# Redesigning a nanobody against an EH domain

The starting design is a 121-residue nanobody whose CDR2 and CDR3 loops rest against the EH domain of the uncharacterized calcium-binding protein C800.10c from Schizosaccharomyces pombe. Every structure and binding effect described here is computed, not measured.

Target: DLTSFCQLFSNVDKAHKGYVSGSEAYSFFLASKLPEDVLAQIWDLSDTNSNGKLNIGEFCISLYLIKLKLSGKELPKVLPSSMLSSVAPL

Starting nanobody: EVQLLESGGGLVQPGGSLRLSCAASGFTISNALMSWVRQAPGKGPEWVSGITPYTGRTYYADSVKGRFTISRDNSKNTLYLQMNSLRAEDTAVYYCAKDKHLFPFGEFDYRGQGTLVTVSS

Predicted complex (target, then binder):
């Protein structure tokens, strides 16, 4: 659920900057227990603006990708356009 | 044994350009998070630019964005930094660094000896 993913954003972005930094995301990503090379791939897919930060939409993408891997599925090579469209209003 | 060997530094006038190279050995450069870090005389190290493993997404410090370009040639296992529109404040020893982690940037486990860039004004 995209809405519940976005609610976690404020727990990580405690300073209410409108983004999470790489160090903030790193700690959060490690809690998933996924291997670091998988988390690096998730980061690369999620940081669509290539700015080293995740805004709320990008953070939601990262949560979806983490849950996808935890369910045993493969990460996409490229984000589907439908996924990008769903987070663009955020 | 991991080794990083920087080259390409020198003396350049303001507005000029230089291209730095970093020959890597002992690991595959495209599997590592690689950065350029610089240290001006009497100052602490400053992260300049980075490139992610595998996909090669590039990142820049605000101070160099639009002027510097990081790249790599995986067939030569070599990292590059193209520096354009150089200013006096760019004067520093430039280091090629391998990050300990695959993201985010900033915890380096190896760096080279550095190459000096001097921008005289």
């Amino acid at each position: 659920d995209l809405t519940s993913f976005c609610q976690l954003f404020s727990n990580v972005d405690k300073a209410h900057k409108g983004y999470v930094s790489g160090s903030e995301a790193y700690s959060f990503f490690l809690a998933s227990k996924l291997p670091e090379d998988v988390l690096a791939q998730i980061w690369d897919l999620s940081d669509t603006n290539s700015n080293g930060k995740l805004n709320i939409g990008e953070f939601c993408i990262s949560l979806y990708l983490i849950k996808l891997k935890l369910s045993g599925k493969e990460l996409p090579k490229v984000l589907p356009s439908s996924m990008l469209s769903s987070v663009a209003p955020l | 044994e991991v080794q990083l060997l920087e080259s390409g530094g020198g003396l350049v006038q303001p507005g000029g350009s230089l291209r730095l190279s970093c020959a890597a050995s002992g690991f595959t450069i495209s599997n590592a998070l690689m950065s350029w870090v610089r240290q001006a005389p009497g100052k602490g190290p400053e992260w300049v630019s980075g490139i992610t493993p595998y996909t090669g997404r590039t990142y820049y410090a605000d101070s160099v964005k639009g002027r510097f370009t990081i790249s790599r040639d995986n067939s030569k296992n070599t990292l590059y930094l193209q520096m354009n529109s150089l200013r006096a404040e760019d004067t520093a020893v430039y280091y090629c660094a391998k990050d300990k982690h695959l993201f985010p940037f900033g915890e380096f486990d190896y760096r080279g000896q550095g190459t000096l860039v001097t921008v005289s004004s």

Numbering is sequential along each chain, with no antibody scheme. In CDR3, Phe103 sits among the target's Tyr26, Phe29, Leu39, Ala40 and Trp43, a hydrophobic pocket formed by helices. The binder's His101, Leu102 and Pro104 line the rim. In CDR2, Thr52, Thr55, Arg57 and Tyr59 form hydrogen bonds around the target's Asp44, Asp47 and Ser50.

Each mutant is built from and compared with the reference, the best design so far.

## 1. F103L/P104A

The binder's Phe103 fills the pocket, while Pro104 touches target Gly22. With both replaced, predicted binding is weaker. No reliable pose emerges, but the smaller side chains may leave hydrophobic surface uncovered.

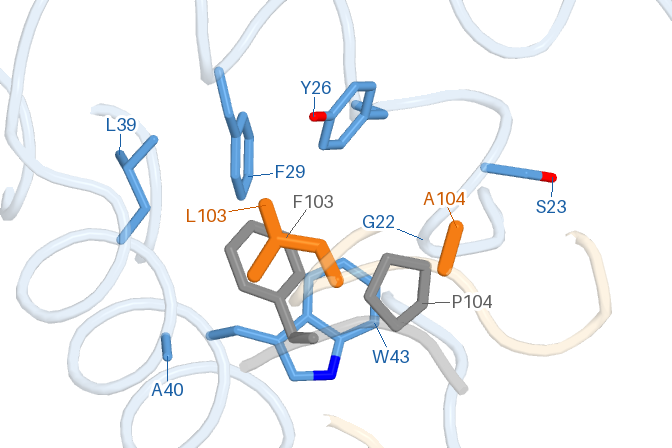
F103L/P104A near target Gly22, Tyr26 and Trp43, with old side chains gray, new ones orange and target residues blue. Only one of the repeated predictions is pictured each time, with dashes for its possible hydrogen bonds; the text counts only contacts that most of the models share.

## 2. P53L/F103D

The binder's Pro53 only grazes target Asp44, whereas Phe103 packs extensively. The modelled interface deteriorates, and the nanobody's placement becomes uncertain. Aspartate is the likelier culprit, since burying a charge among hydrophobic groups is costly.

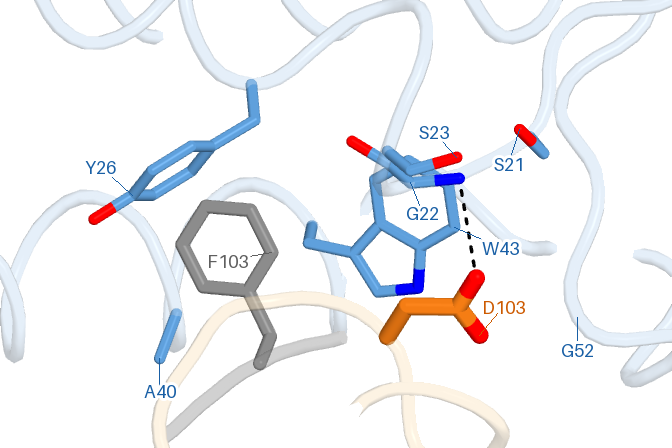
F103D near target Tyr26, Ala40 and Trp43.

## 3. Y59R/F103I

The binder's Tyr59, hydrogen-bonded to target Asp47 and lying along Ser50 to Gly52, changes together with the pocket residue. Weaker predicted binding follows, without a dependable pose. Arginine might suit the nearby acids, but both substitutions remove flat rings that probably matter for packing.

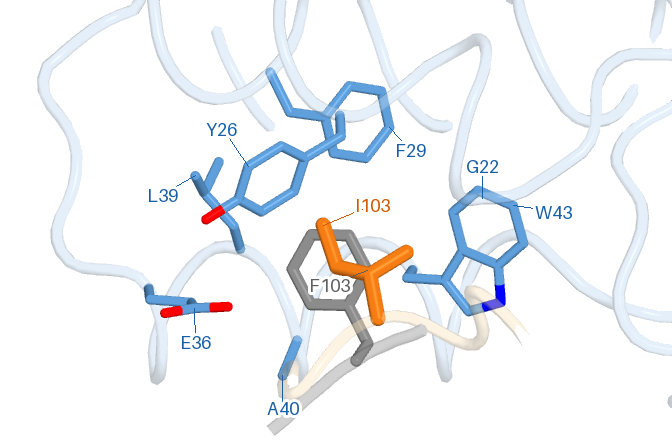
F103I among target Tyr26, Phe29, Leu39 and Trp43.

## 4. T55H/R57Q/H101L

The binder's Thr55 hydrogen-bonds to target Asp44, Arg57 to Ser50 and the backbone of Asp44 and Asp47, and His101 to Tyr26 and Glu36. The modelled interface deteriorates. The new contacts are unresolved, though disturbing so much polar bonding at once is a plausible cause.

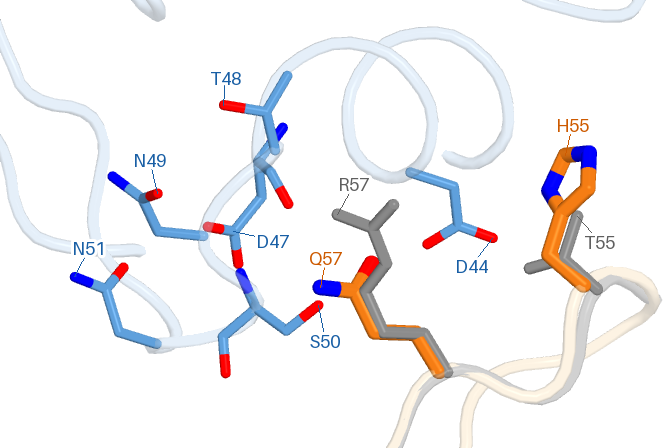
T55H/R57Q overlaid on the reference pose, near target Asp44, Asp47 and Ser50.

## 5. R57L/Y59R/F103D

This mutant alters the binder's Arg57 and Tyr59, both against target Asp47 and Ser50, as well as Phe103 in the pocket. Predicted binding is weaker, and no clear arrangement appears. Leucine cannot supply arginine's hydrogen bonds, and aspartate presumably suits the pocket poorly.

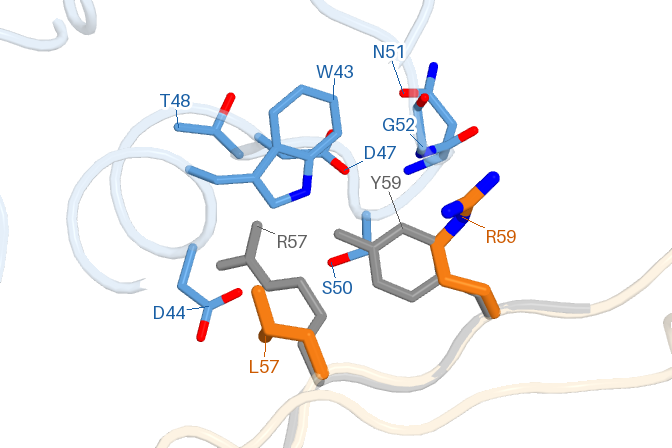
R57L/Y59R overlaid on the reference pose, near target Asp44, Asp47 and Ser50.

## 6. R57Y/Y59L

Here only the binder's Arg57 and Tyr59, facing target Asp47 and Ser50, change. The modelled interface deteriorates. The pose is uncertain even with CDR3 intact, suggesting that CDR2 supplies necessary charge or hydrogen bonds.

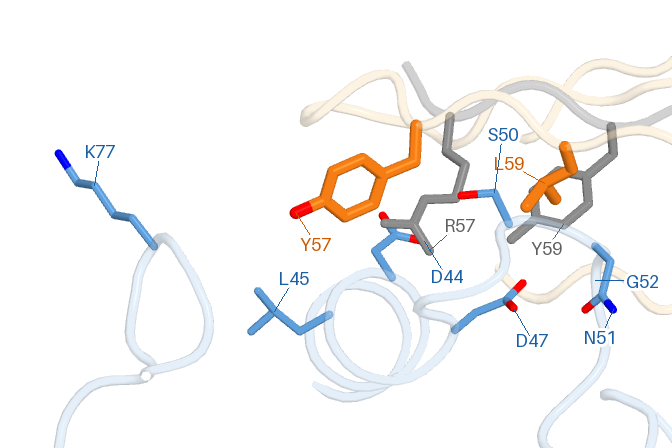
R57Y/Y59L beside target Asp44, Asp47 and Ser50.

## 7. Y54F/R57K/D109E

The binder's Tyr54 and Asp109 make no steady contact, while Arg57 bonds to the target's backbone and Ser50. Predicted binding is stronger, and this mutant becomes the reference.

Lys57 preserves the charge and hydrogen bonds, and Phe54 now packs against target Asp37. The binder's Tyr59 loses contact with target Asn51, and His101 its bond to Glu36. The added packing or lysine's fit may help, but neither is tested alone.

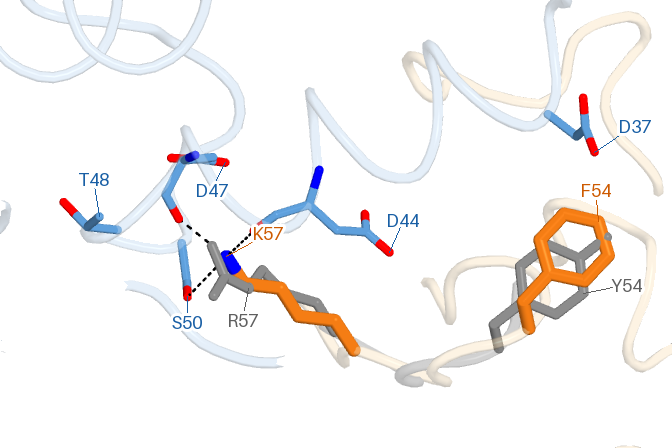
Y54F/R57K near target Asp37, Asp44, Asp47 and Ser50.

## 8. K57R/P104V

The binder's Lys57, bonded to the target's backbone and Ser50, reverts to arginine. Its Pro104, against target Gly22 and Tyr26, becomes valine. The modelled interface deteriorates. With no trustworthy pose, the cause could be the reversion, the loss of proline's rigidity, or their combination.

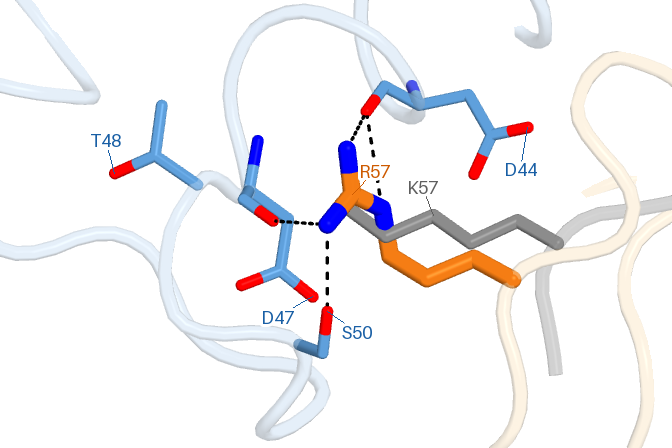
K57R beside target Asp44, Asp47 and Ser50.

## 9. K57R/H101Y/F105L

The same reversion accompanies substitutions at the binder's His101, bonded to target Tyr26, and Phe105, which has no steady partner. Predicted binding weakens, leaving the placement unclear. Arginine's recurrence hints that lysine fits position 57 better, although the other changes confound the comparison.

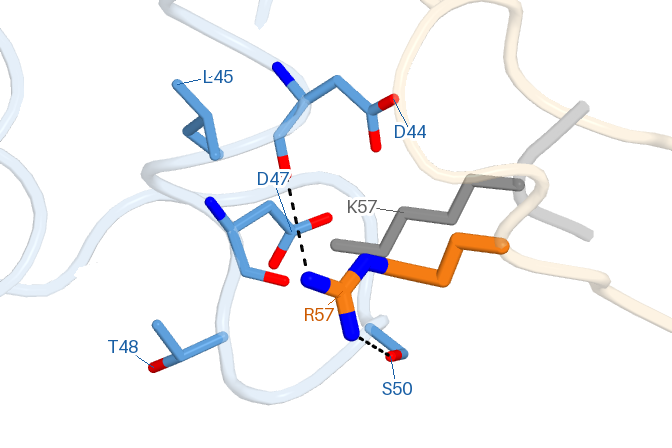
K57R near target Asp44, Leu45, Asp47 and Ser50.

## 10. Y59L/H101V/P104T

The binder's Tyr59 contacts target Asp47 and Ser50, and its His101 and Pro104 both touch target Tyr26. On replacing them, the modelled interface deteriorates. No convincing pose remains, perhaps because Leu59 and Val101 cannot form side-chain hydrogen bonds.

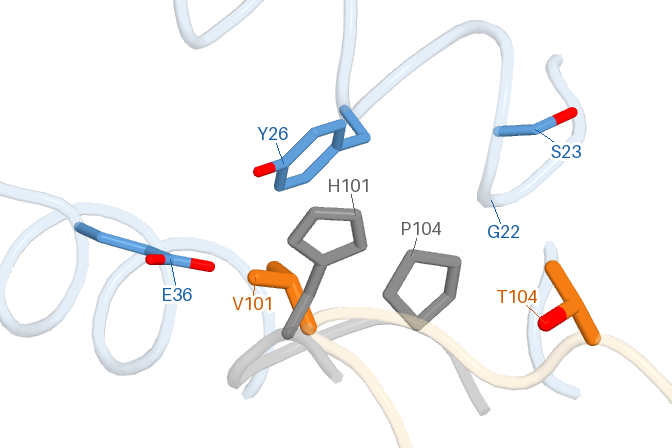
H101V/P104T overlaid on the reference pose, near target Gly22, Tyr26 and Glu36.

## 11. H101F/F103Y

The binder's His101, on target Tyr26, and Phe103, in the pocket, both stay aromatic. Predicted binding is weaker, with no settled pose. Phe101 cannot keep histidine's hydrogen bond, and the hydroxyl of Tyr103 may be hard to bury.

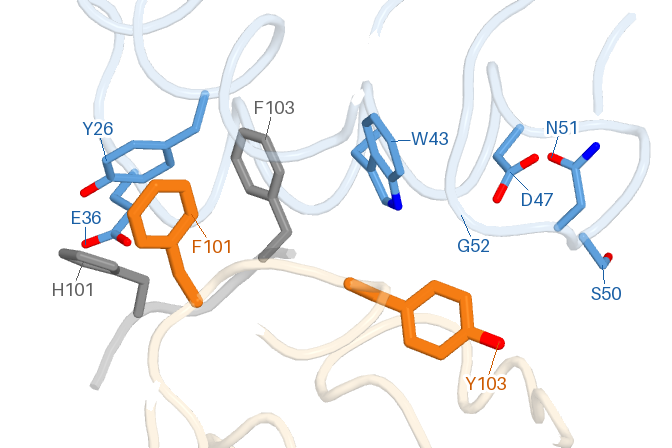
H101F/F103Y overlaid on the reference pose, with target Tyr26, Glu36 and Trp43.

## 12. T52S/D99E

The binder's Thr52 bonds to and packs against target Asp44, while Asp99 has no steady contact. The modelled interface improves, and both substitutions pass into the reference.

Ser52 keeps the hydrogen bond. The binder's Tyr59 switches its bond from target Asp47 to Asp44 and packs against Trp43. Framework Trp47 reaches target Asn51, while the binder's Lys57 loses its bond to target Ser50. Removing threonine's methyl group may let CDR2 settle differently, though Glu99 could act indirectly.

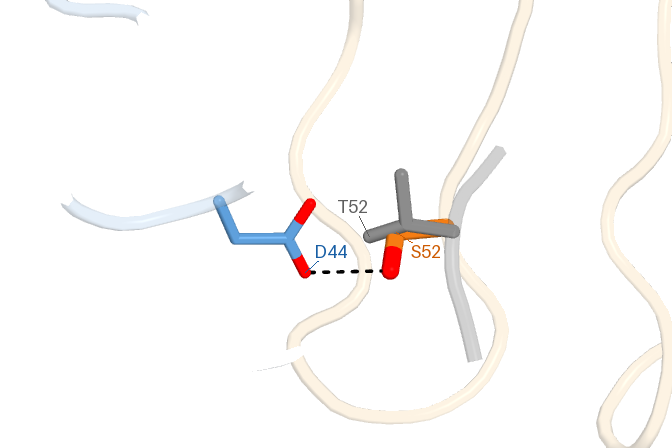
T52S beside target Asp44.

## 13. Y59H/F103K

The binder's Tyr59 and pocket-filling Phe103 now both touch target Trp43. Predicted binding becomes far weaker. The mutant cannot be placed reliably, but lysine's charge probably conflicts with the pocket, and histidine may fall short of target Asp44.

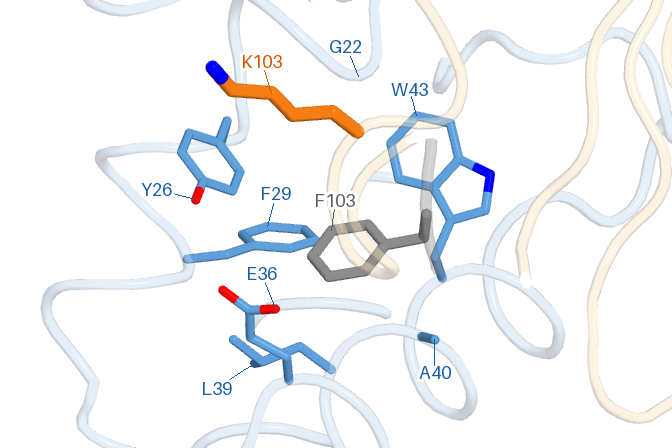
F103K among target Tyr26, Phe29, Leu39 and Trp43.

## 14. L102W/F103W

Tryptophan replaces the binder's Leu102, against target Glu36 and Asp37, and Phe103 in the pocket. The modelled interface deteriorates.

The pose shifts: Trp102 takes over much of the pocket, and Trp103 moves toward target Gly22 and Ser23. The binder's Phe105 gains target Gly52, but its Trp47 and Tyr59 lose packing. The larger rings seem to be accommodated at the expense of the CDR2 side.

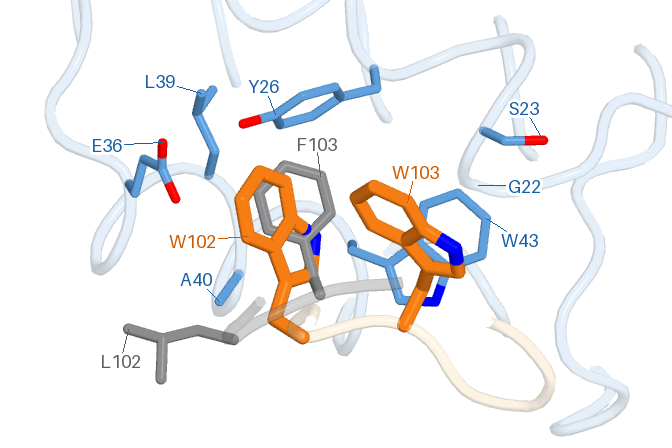
L102W/F103W near target Gly22, Tyr26, Leu39 and Trp43.

## 15. Y59K/H101M

The binder's Tyr59 bonds to target Asp44 and packs against Trp43, Asp47 and Ser50; its His101 bonds to target Tyr26. Much weaker predicted binding results, with no credible pose. Positive charge at 59 appears a poor replacement for tyrosine's ring and hydroxyl, although methionine may share the blame.

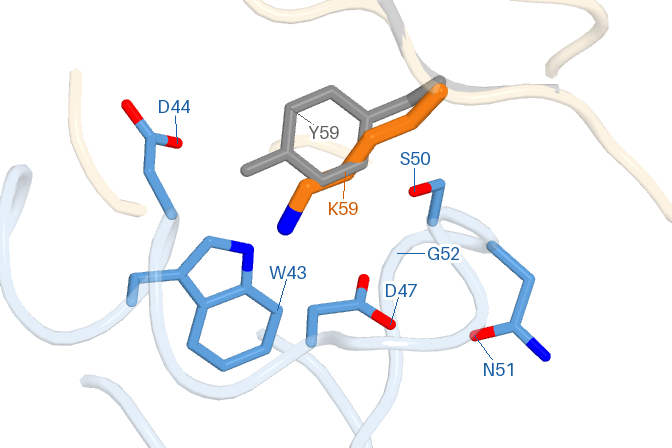
Y59K overlaid on the reference pose, near target Trp43, Asp44 and Asp47.

## 16. F54K/H101I

The binder's Phe54 lies against target Asp37 and Ala40, and His101 against target Tyr26. Predicted binding is essentially unchanged, so the reference stays.

Lys54 finds no steady partner. Ile101 packs against target Tyr26 and Glu36, while the binder's Phe103 loses its touch on Glu36. Neither the ring at 54 nor the hydrogen bond from 101 seems essential, which shifts suspicion in earlier His101 mutants toward their other substitutions.

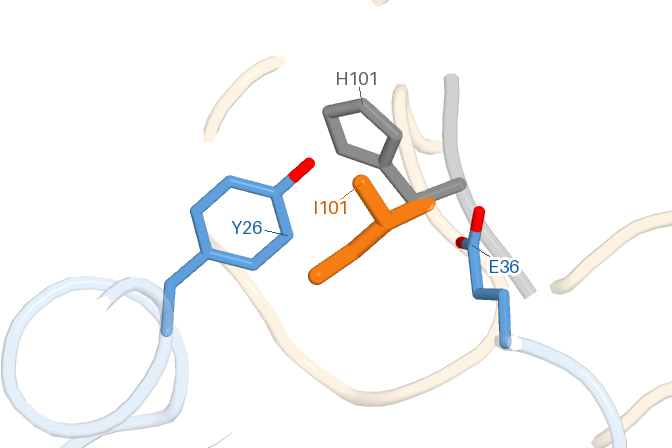
H101I beside target Tyr26 and Glu36.

## 17. L102K/P104V

The binder's Leu102 rests on target Glu36 and Asp37, and Pro104 on target Gly22, Tyr26 and Trp43. The modelled interface improves greatly, giving a new reference.

Lys102 retains the backbone hydrogen bond to Glu36 and adds a salt bridge with Asp37. Val104 covers target Gly22, Ser23 and Tyr26. The binder's Phe105 now reaches target Trp43 and Gly52, and its Glu107 bonds to Ser23. Lysine plausibly suits this acidic rim better than leucine. Valine also appeared in mutant 8, so any benefit from it may depend on context.

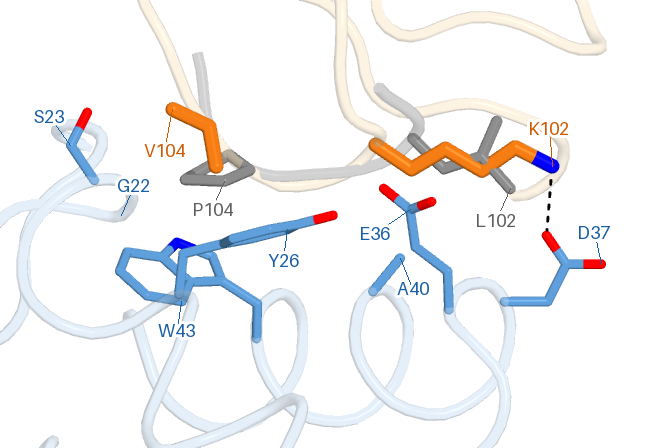
L102K/P104V near target Gly22, Ser23, Tyr26, Glu36 and Asp37.

## 18. F103M/E107A

The binder's Phe103 occupies the pocket, and Glu107 bonds to target Ser23. Predicted binding is far weaker.

Met103 reaches the same hydrophobic residues, but Ala107 has no steady contact. The binder's Phe105 loses target Trp43, although Phe54 gains target Asp37. Flexible methionine may fill the pocket less snugly, and the missing hydrogen bond may add to the cost.

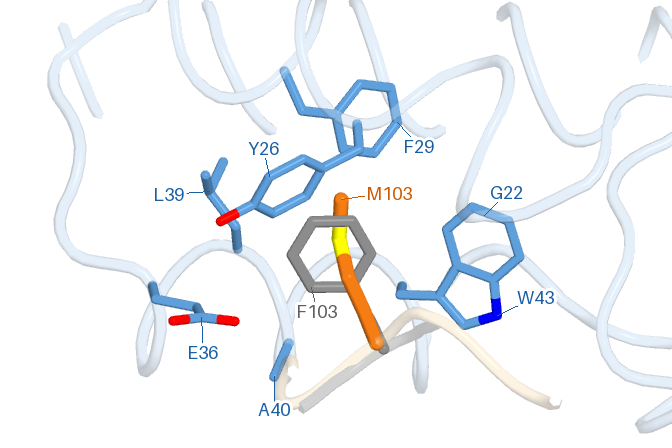
F103M among target Tyr26, Phe29, Leu39 and Trp43.

## The final design and what the target favors

Mutant 17 is best overall. It carries T52S/Y54F/R57K/D99E/L102K/P104V/D109E and has a confidently modelled interface, with far stronger predicted binding than the start.

Final nanobody: EVQLLESGGGLVQPGGSLRLSCAASGFTISNALMSWVRQAPGKGPEWVSGISPFTGKTYYADSVKGRFTISRDNSKNTLYLQMNSLRAEDTAVYYCAKEKHKFVFGEFEYRGQGTLVTVSS

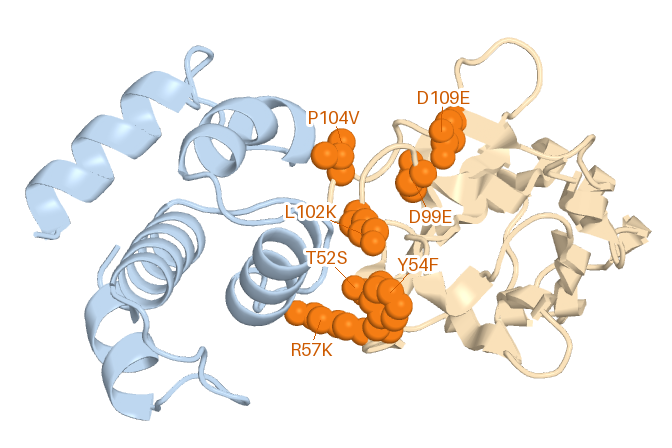
The final complex, with the target pale blue, the binder pale orange and side chains differing from the start as orange spheres.

The predictions favor a hydrophobic anchor flanked by partners for the target's acids. Binder Phe103 supplies the anchor, with Val104 and Phe105 extending the packing. At the rim, the favored design pairs Lys102 with target Asp37 and Glu107 with target Ser23. In CDR2, it offers target Asp44 the hydroxyls of Ser52, Thr55 and Tyr59, while Lys57 bonds to the target's backbone. Binder positions 54 and 101 appear more tolerant.

The predictions argue against replacing the binder's Phe103, whether with charged, aliphatic or larger aromatic residues, against replacing Tyr59, and against removing the positive charge at 57. Every such mutant fares worse, although each carries other substitutions too.